# Editing a minibinder against 8-oxo-dGTP diphosphatase

Target, 8-oxo-dGTP diphosphatase from Thermoplasmata: MIVTAAIIFKGEKILIAKRRHQWEFPGGRLEKGETMEECIVREIKEELNIDIAIIKKFMVVRNEEIELHVFIARYLEGEIKLNFHQDAKWIGLEELNEHEFLPLDRKIVERLLKSKQLSQGFNNKAD

Starting binder: SAREEVERRFDRLERYIRRNAPDGESRRQALQLLEEFRQEVRSMPDVDLAEAKLLFFFLFAEIQEIFGYIQ

Modelled complex:
Amino acid sequence: MIVTAAIIFKGEKILIAKRRHQWEFPGGRLEKGETMEECIVREIKEELNIDIAIIKKFMVVRNEEIELHVFIARYLEGEIKLNFHQDAKWIGLEELNEHEFLPLDRKIVERLLKSKQLSQGFNNKAD
Amino acid sequence: SAREEVERRFDRLERYIRRNAPDGESRRQALQLLEEFRQEVRSMPDVDLAEAKLLFFFLFAEIQEIFGYIQ
């Protein structure tokens, strides 16, 4: 089953949304006759009432049932409405560890956090 | 300006790739990704420094995966 997710950014913050008791990067199941980009834009509008621009594909994570395709997207406009999720937050990367994510989304978080750790060495080099 | 800072960050990342790629294939892949992302950011209206820093972070994450340091 092909599922899409978006890391939606606004300034330095990214959007996370809560399902039941766990957080996710919002998205949804790919439907016949649409591209993954079309799916993300449709699902985000339906679920959260915001408009976004897709920047690029970022990663794919898998389990036995789901192939989750993750995209980077820019927030354009709109006020968040919780048409599906129980909560939604704009957070900084440093706040990711403060939230419990769904199992596949946790893999996204782990990659982001590892990359953040590695980037400290890069950022500390003299120009 | 924000645009000038973005370009400086991309140039710094290019130097990082050339110095640190573990092999020629990884270097080619990372440089191609950097150029594609640079063009995407250039096409974005009104990019500010906060967004630029986050976009740079996402690019850095992909480069680390290409180098085999994460995932």

All structures and binding effects described here are predicted by computation, and none is measured.

1. With N20→W and L54→Y, the design comes out far behind its parent, the starting binder, in the prediction. Position 20, in helix 1, has no stable contact in either form. L54, in helix 3, lies against target F9, E12 and L93. Tyrosine hydrogen-bonds to the E12 backbone but leaves F9, so its rigid ring may fit this patch poorly.

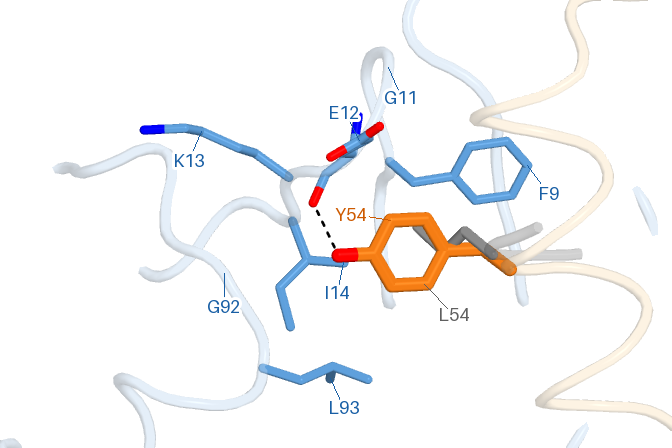
Binder edit L54→Y near target F9, E12 and L93, with the old side chain gray, the new one orange and target residues blue. In every panel, a dashed line is a polar contact in that particular model; a bond that most other predictions lack is treated as absent in the text.

2. K53→Y and E65→L, both in helix 3, are predicted to diminish binding. Tyrosine gives up the salt bridge from K53 to target E12 and finds no replacement. Leucine still touches target R111 but cannot pair with its charge as E65 does. Either loss could contribute.

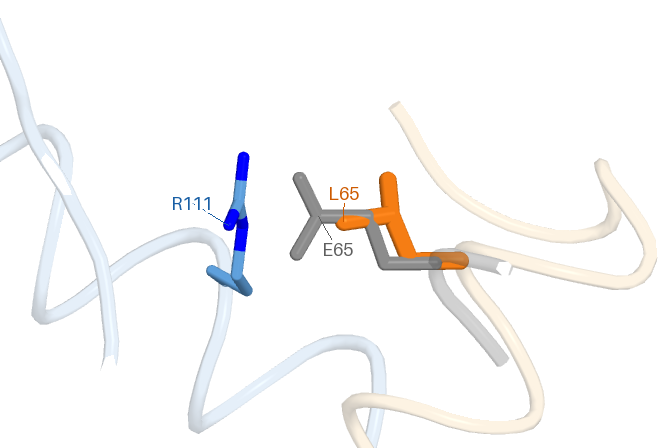
Binder edit E65→L beside target R111.

3. Predicted affinity is higher with E40→L and E62→M, and this design becomes the parent. Leucine in helix 2 offers target I55 a nonpolar partner. Methionine in helix 3 packs against target K56 and F58, while binder E36 takes over the salt bridge to K56. Together the edits probably match this largely hydrophobic surface better while keeping the lysine paired.

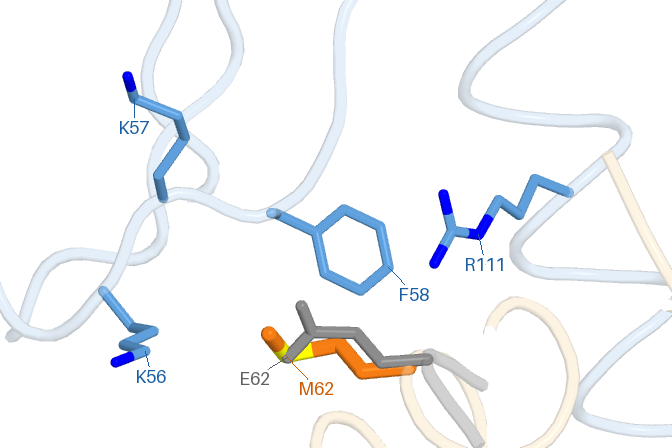
Binder edit E62→M near target K56 and F58.

4. The design carrying K53→N, L54→N and F57→T falls behind in the prediction. N53 has no lasting contact. N54 hydrogen-bonds to the backbone of target G11 and E12 but leaves F9 and L93, and T57 no longer reaches target L112. The new polar contacts apparently do not repay the lost hydrophobic packing along helix 3.

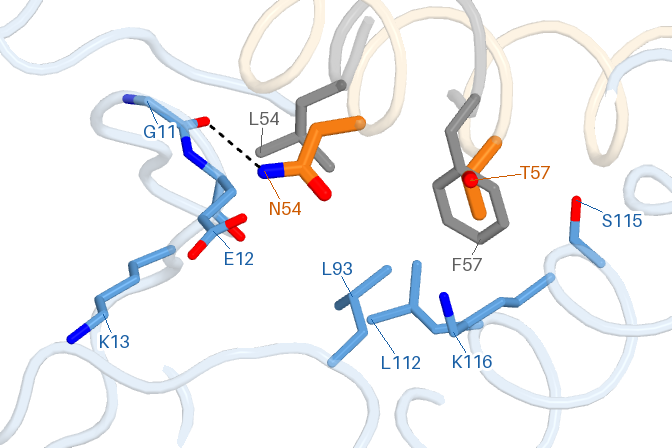
Binder edits L54→N and F57→T near target G11, E12, L93 and L112.

5. Combining M44→I, E51→D and K53→R leaves predicted affinity about level. I44, in the loop before helix 3, packs on target R74, which methionine only grazes. D51 keeps the salt bridge to R74 and hydrogen-bonds to the target G11 backbone, while R53 pairs with target E12. These contacts bring no clear gain, and the parent stays.

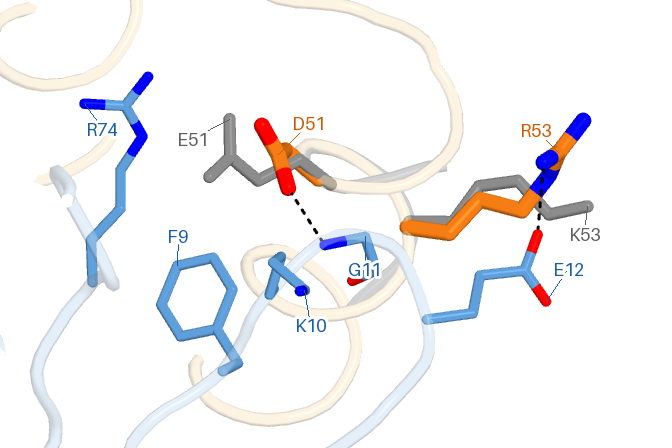
Binder edits E51→D and K53→R near target G11, E12 and R74.

6. E5→K and A50→S make little difference to predicted binding. The helix 1 edit removes a negative charge near target D127, but lysine forms no stable contact. Serine in helix 3 rests against target E12 much as alanine does.

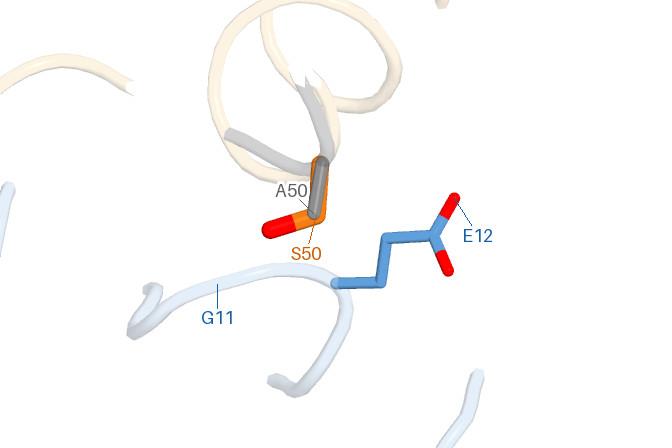
Binder edit A50→S beside target G11 and E12.

7. F60→M with A61→L is predicted to diminish binding greatly. F60 spans target L118, S119 and F122 from helix 3, whereas methionine retains only F122, and binder R12 loses its hold on that residue. L61 extends beyond target F58 to R111, L112 and S115. Losing the broad ring is a plausible cause, though the edits are not separated.

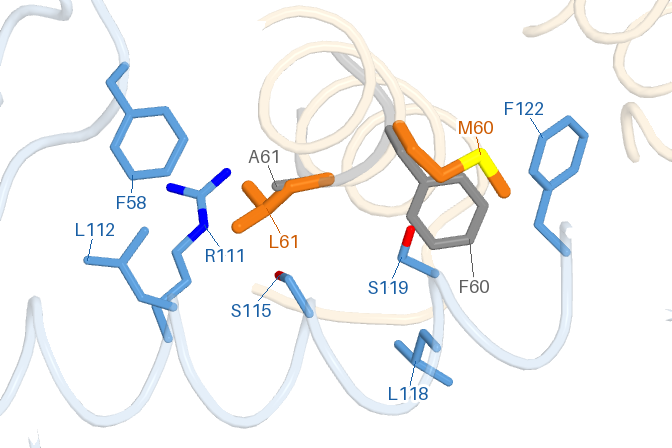
Binder edits A61→L and F60→M near target F58, L112, L118 and F122.

8. With F56→L, F58→A and I70→Y, predicted affinity is much lower. Position 56 has no firm contact before or after, and Y70, in the terminal loop, adds a hydrogen bond to target S115. Binder F58 sits among target I7, F58, I72 and L112, of which alanine keeps only I72. Emptying this hydrophobic pocket is the likeliest explanation.

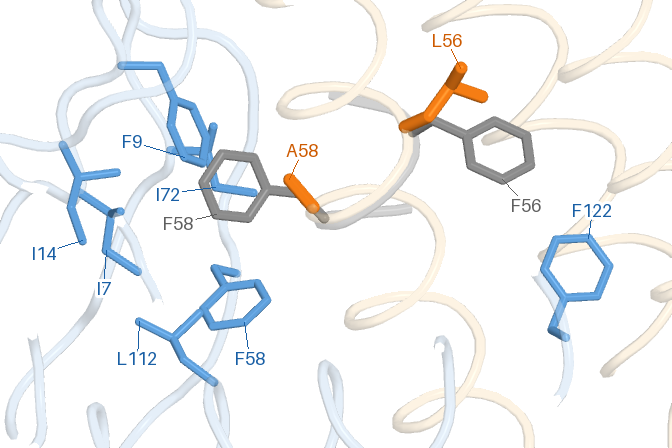
Binder edits F58→A and F56→L, with target I7, F58, I72, L112 and F122.

9. L54→K and E65→W come out far behind in the prediction, and the complex cannot be modelled reliably. Judging from the parent, lysine would bring charge against target F9 and L93, while tryptophan would remove the salt bridge to target R111. Both explanations remain tentative.

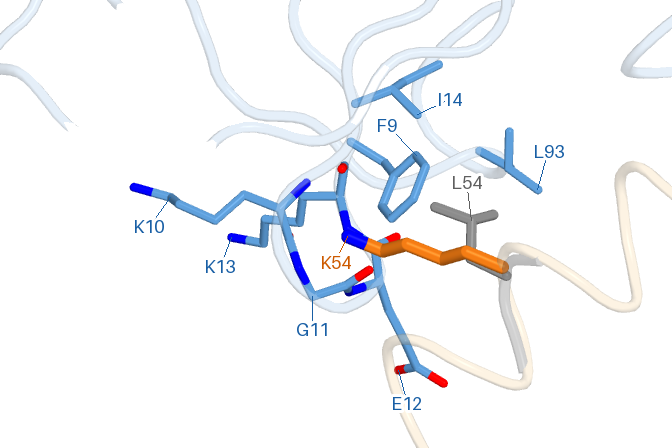
Binder edit L54→K laid onto the parent's pose, near target F9, E12 and L93.

10. Predicted binding holds steady with L33→F, K53→R and E65→L. F33 in helix 2 packs against target K56, and R53 forms a salt bridge to target E12. L65 trades charge pairing for nonpolar contact with target M59 and R111. The R111 salt bridge therefore seems dispensable here, although the other edits may offset its loss.

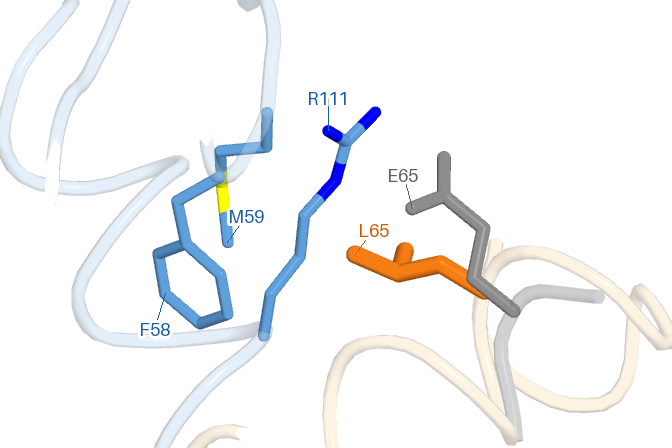
Binder edit E65→L near target M59 and R111.

11. The pair F37→Y and A61→W is predicted to weaken binding sharply. Y37 keeps the helix 2 contact with target K56. Tryptophan reaches target M59, R111 and S115, hydrogen-bonding to the last two, but binder E65 and I70 lose their packing on R111. The large indole may gain its contacts by displacing its neighbors.

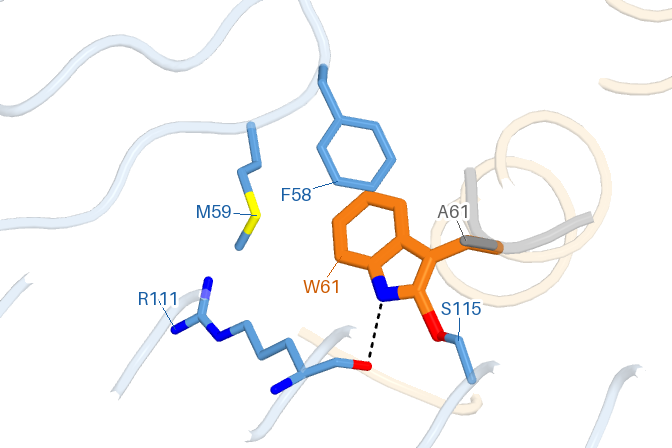
Binder edit A61→W among target F58, M59, R111 and S115.

12. A50→G and L54→M come out ahead in the prediction and are carried forward. Glycine only skims target G11 and E12, while methionine retains leucine's partners, target F9, E12 and L93. Farther away, binder I70 gains contact with target S115 and L118. A flexible hydrophobic chain beside a smaller neighbor may let helix 3 settle better, but the local contacts do not establish this.

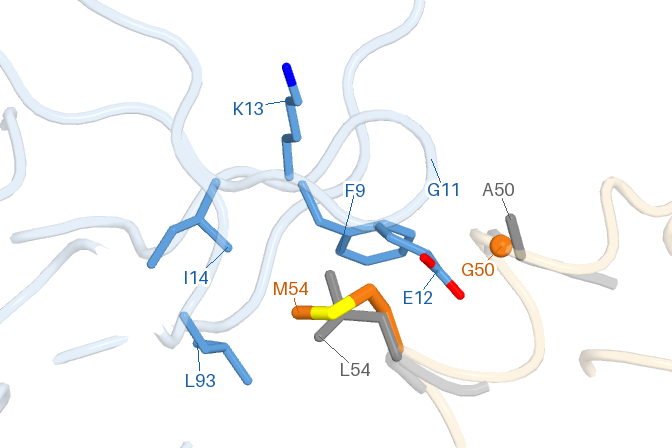
Binder edits L54→M and A50→G near target F9, G11, E12 and L93.

13. L13→D, R15→K and A61→F leave the design roughly even with the parent in the prediction. In helix 1, D13 nearly loses target F122 and K15 has no stable partner; binder R12 and F56 also leave F122. F61 spreads across target F58, M59, R111, L112 and S115, perhaps compensating. Bulk at 61 can thus be tolerated, and size alone does not explain designs 7 and 11.

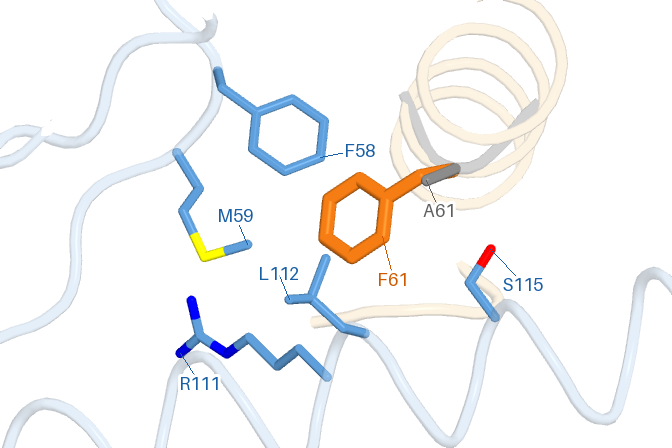
Binder edit A61→F among target F58, M59, R111, L112 and S115.

14. Predicted affinity is essentially unchanged by R19→E and K53→R. Position 19 in helix 1 makes no lasting contact with either charge. Arginine again forms a salt bridge to target E12, and again the design gains nothing evident, perhaps because water competes for the charged pair.

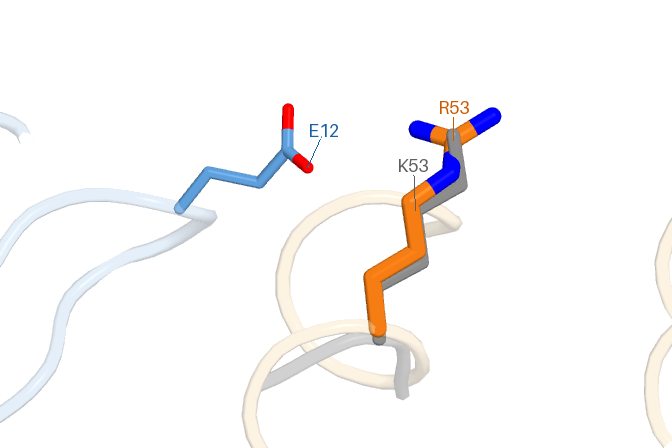
Binder edit K53→R beside target E12.

15. With F37→R and I70→T, predicted affinity is lower. Arginine gives up the ring's packing on target K56 and brings a like charge near it. The smaller, more polar threonine only brushes target R111, K114, S115 and L118, all of which isoleucine packs against. Both edits remove nonpolar contact, so either could be responsible.

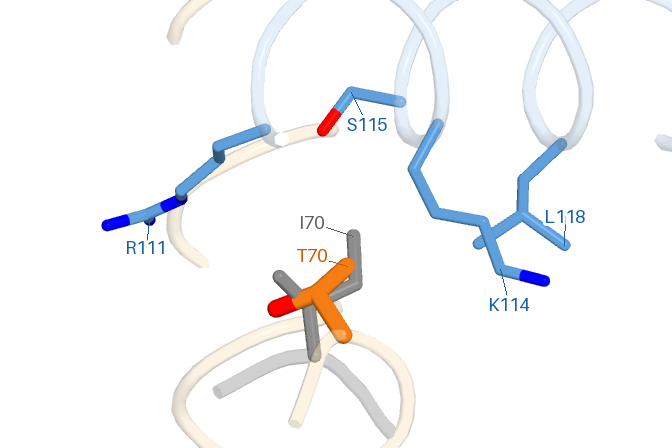
Binder edit I70→T near target R111, K114, S115 and L118.

16. L13→I and D48→E have no clear effect on predicted binding. Isoleucine preserves the hydrophobic contact with target F122, and E48 loses only a glancing contact with target G11. Binder R12 again gives up its hydrogen bond to the F122 backbone, suggesting that this bond is not essential.

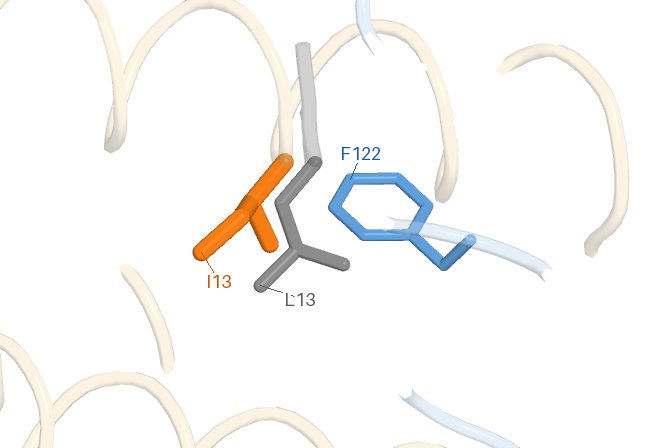
Binder edit L13→I beside target F122.

17. M44→I, E51→D and Q64→M are predicted to boost binding, giving a new parent. I44 packs on target R74, while D51 exchanges the R74 salt bridge for a hydrogen bond to the target G11 backbone. In helix 3, methionine lies against target L118, which glutamine scarcely reaches. The first two edits bring no gain in design 5, which points toward M64, although that design has a different parent and also carries R53.

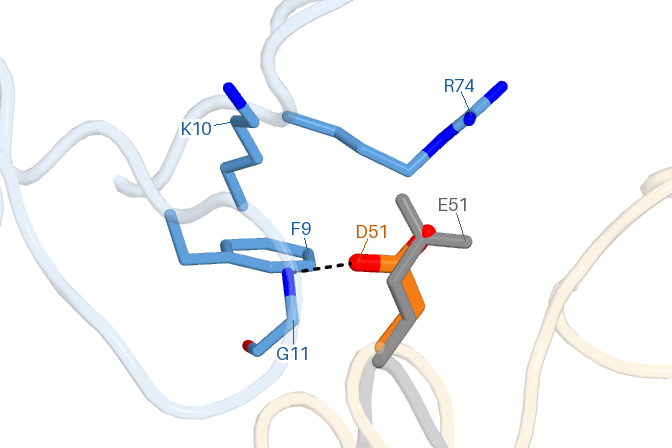
Binder edit E51→D near target F9, G11 and R74.

18. Restoring the starting residues with I44→M, M54→L and M62→E puts the design behind in the prediction. M44 loosens from target R74, while L54 keeps similar contacts and adds target K13. E62 reclaims the salt bridge to target K56 as binder E36 loses it. The result supports the parent's residues as a group without ranking them.

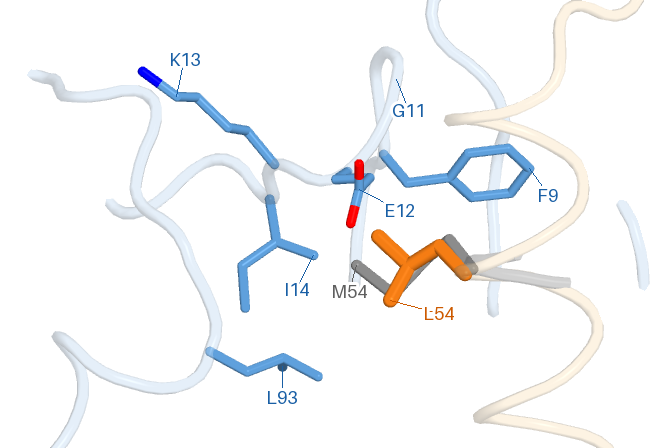
Binder edit M54→L near target F9, E12, K13 and L93.

19. Predicted affinity is far lower with L13→R, I44→V and F56→H, and no dependable binding pose emerges. In the parent, L13 and F56 both touch target F122, and I44 touches target R74. Making both F122 partners more polar may disrupt that patch or the binder's own core. Since aspartate is tolerated at 13, polarity there is not a sufficient explanation.

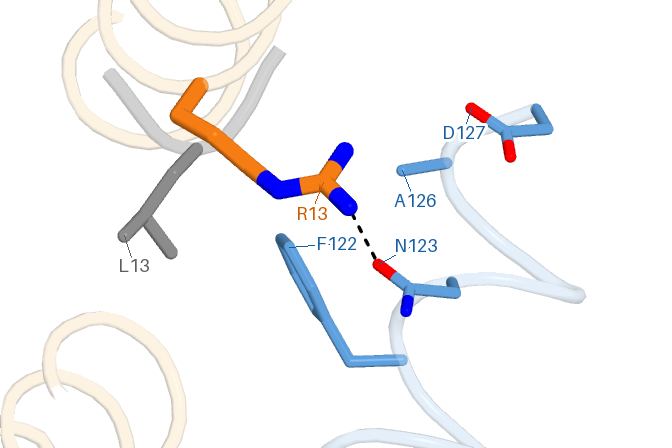
Binder edit L13→R, with target F122, N123, A126 and D127.

Design 17 is the best overall and comes out far ahead of the starting binder in the prediction. It carries E40→L, M44→I, A50→G, E51→D, L54→M, E62→M and Q64→M.

Final binder: SAREEVERRFDRLERYIRRNAPDGESRRQALQLLEEFRQLVRSIPDVDLGDAKMLFFFLFAMIMEIFGYIQ

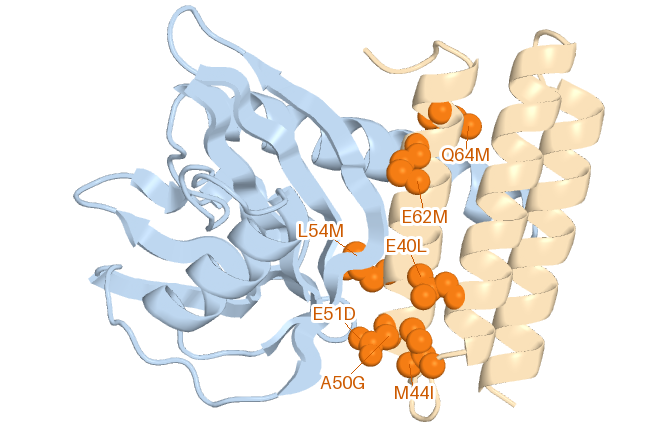
The final complex, with the target pale blue, the binder pale orange and side chains that differ from the start as orange spheres.

For this target, the predictions favor a largely hydrophobic face on binder helix 3, though edits made in groups leave individual contributions uncertain. They favor phenylalanine at 57 against target L93 and L112, at 58 among target I7, F9, F58 and I72, and at 60 against target L118 and F122. Methionine suits 54 beside target F9 and L93, 62 beside target K56 and F58, and 64 beside target L118. Alanine suffices at 61, where phenylalanine is tolerated.

Around this face, the favored binder keeps nonpolar side chains at F37, L40, I44 and I70, covering target K56, I55, R74 and the R111–L118 stretch, respectively. Binder E36 pairs with target K56 and E65 with target R111, but designs that add a salt bridge to target E12 show no predicted gain. The predictions argue against shrinking the aromatic residues of helix 3, placing tyrosine, asparagine or lysine at 54, placing leucine or tryptophan at 61, and trading hydrophobic packing for extra hydrogen bonds.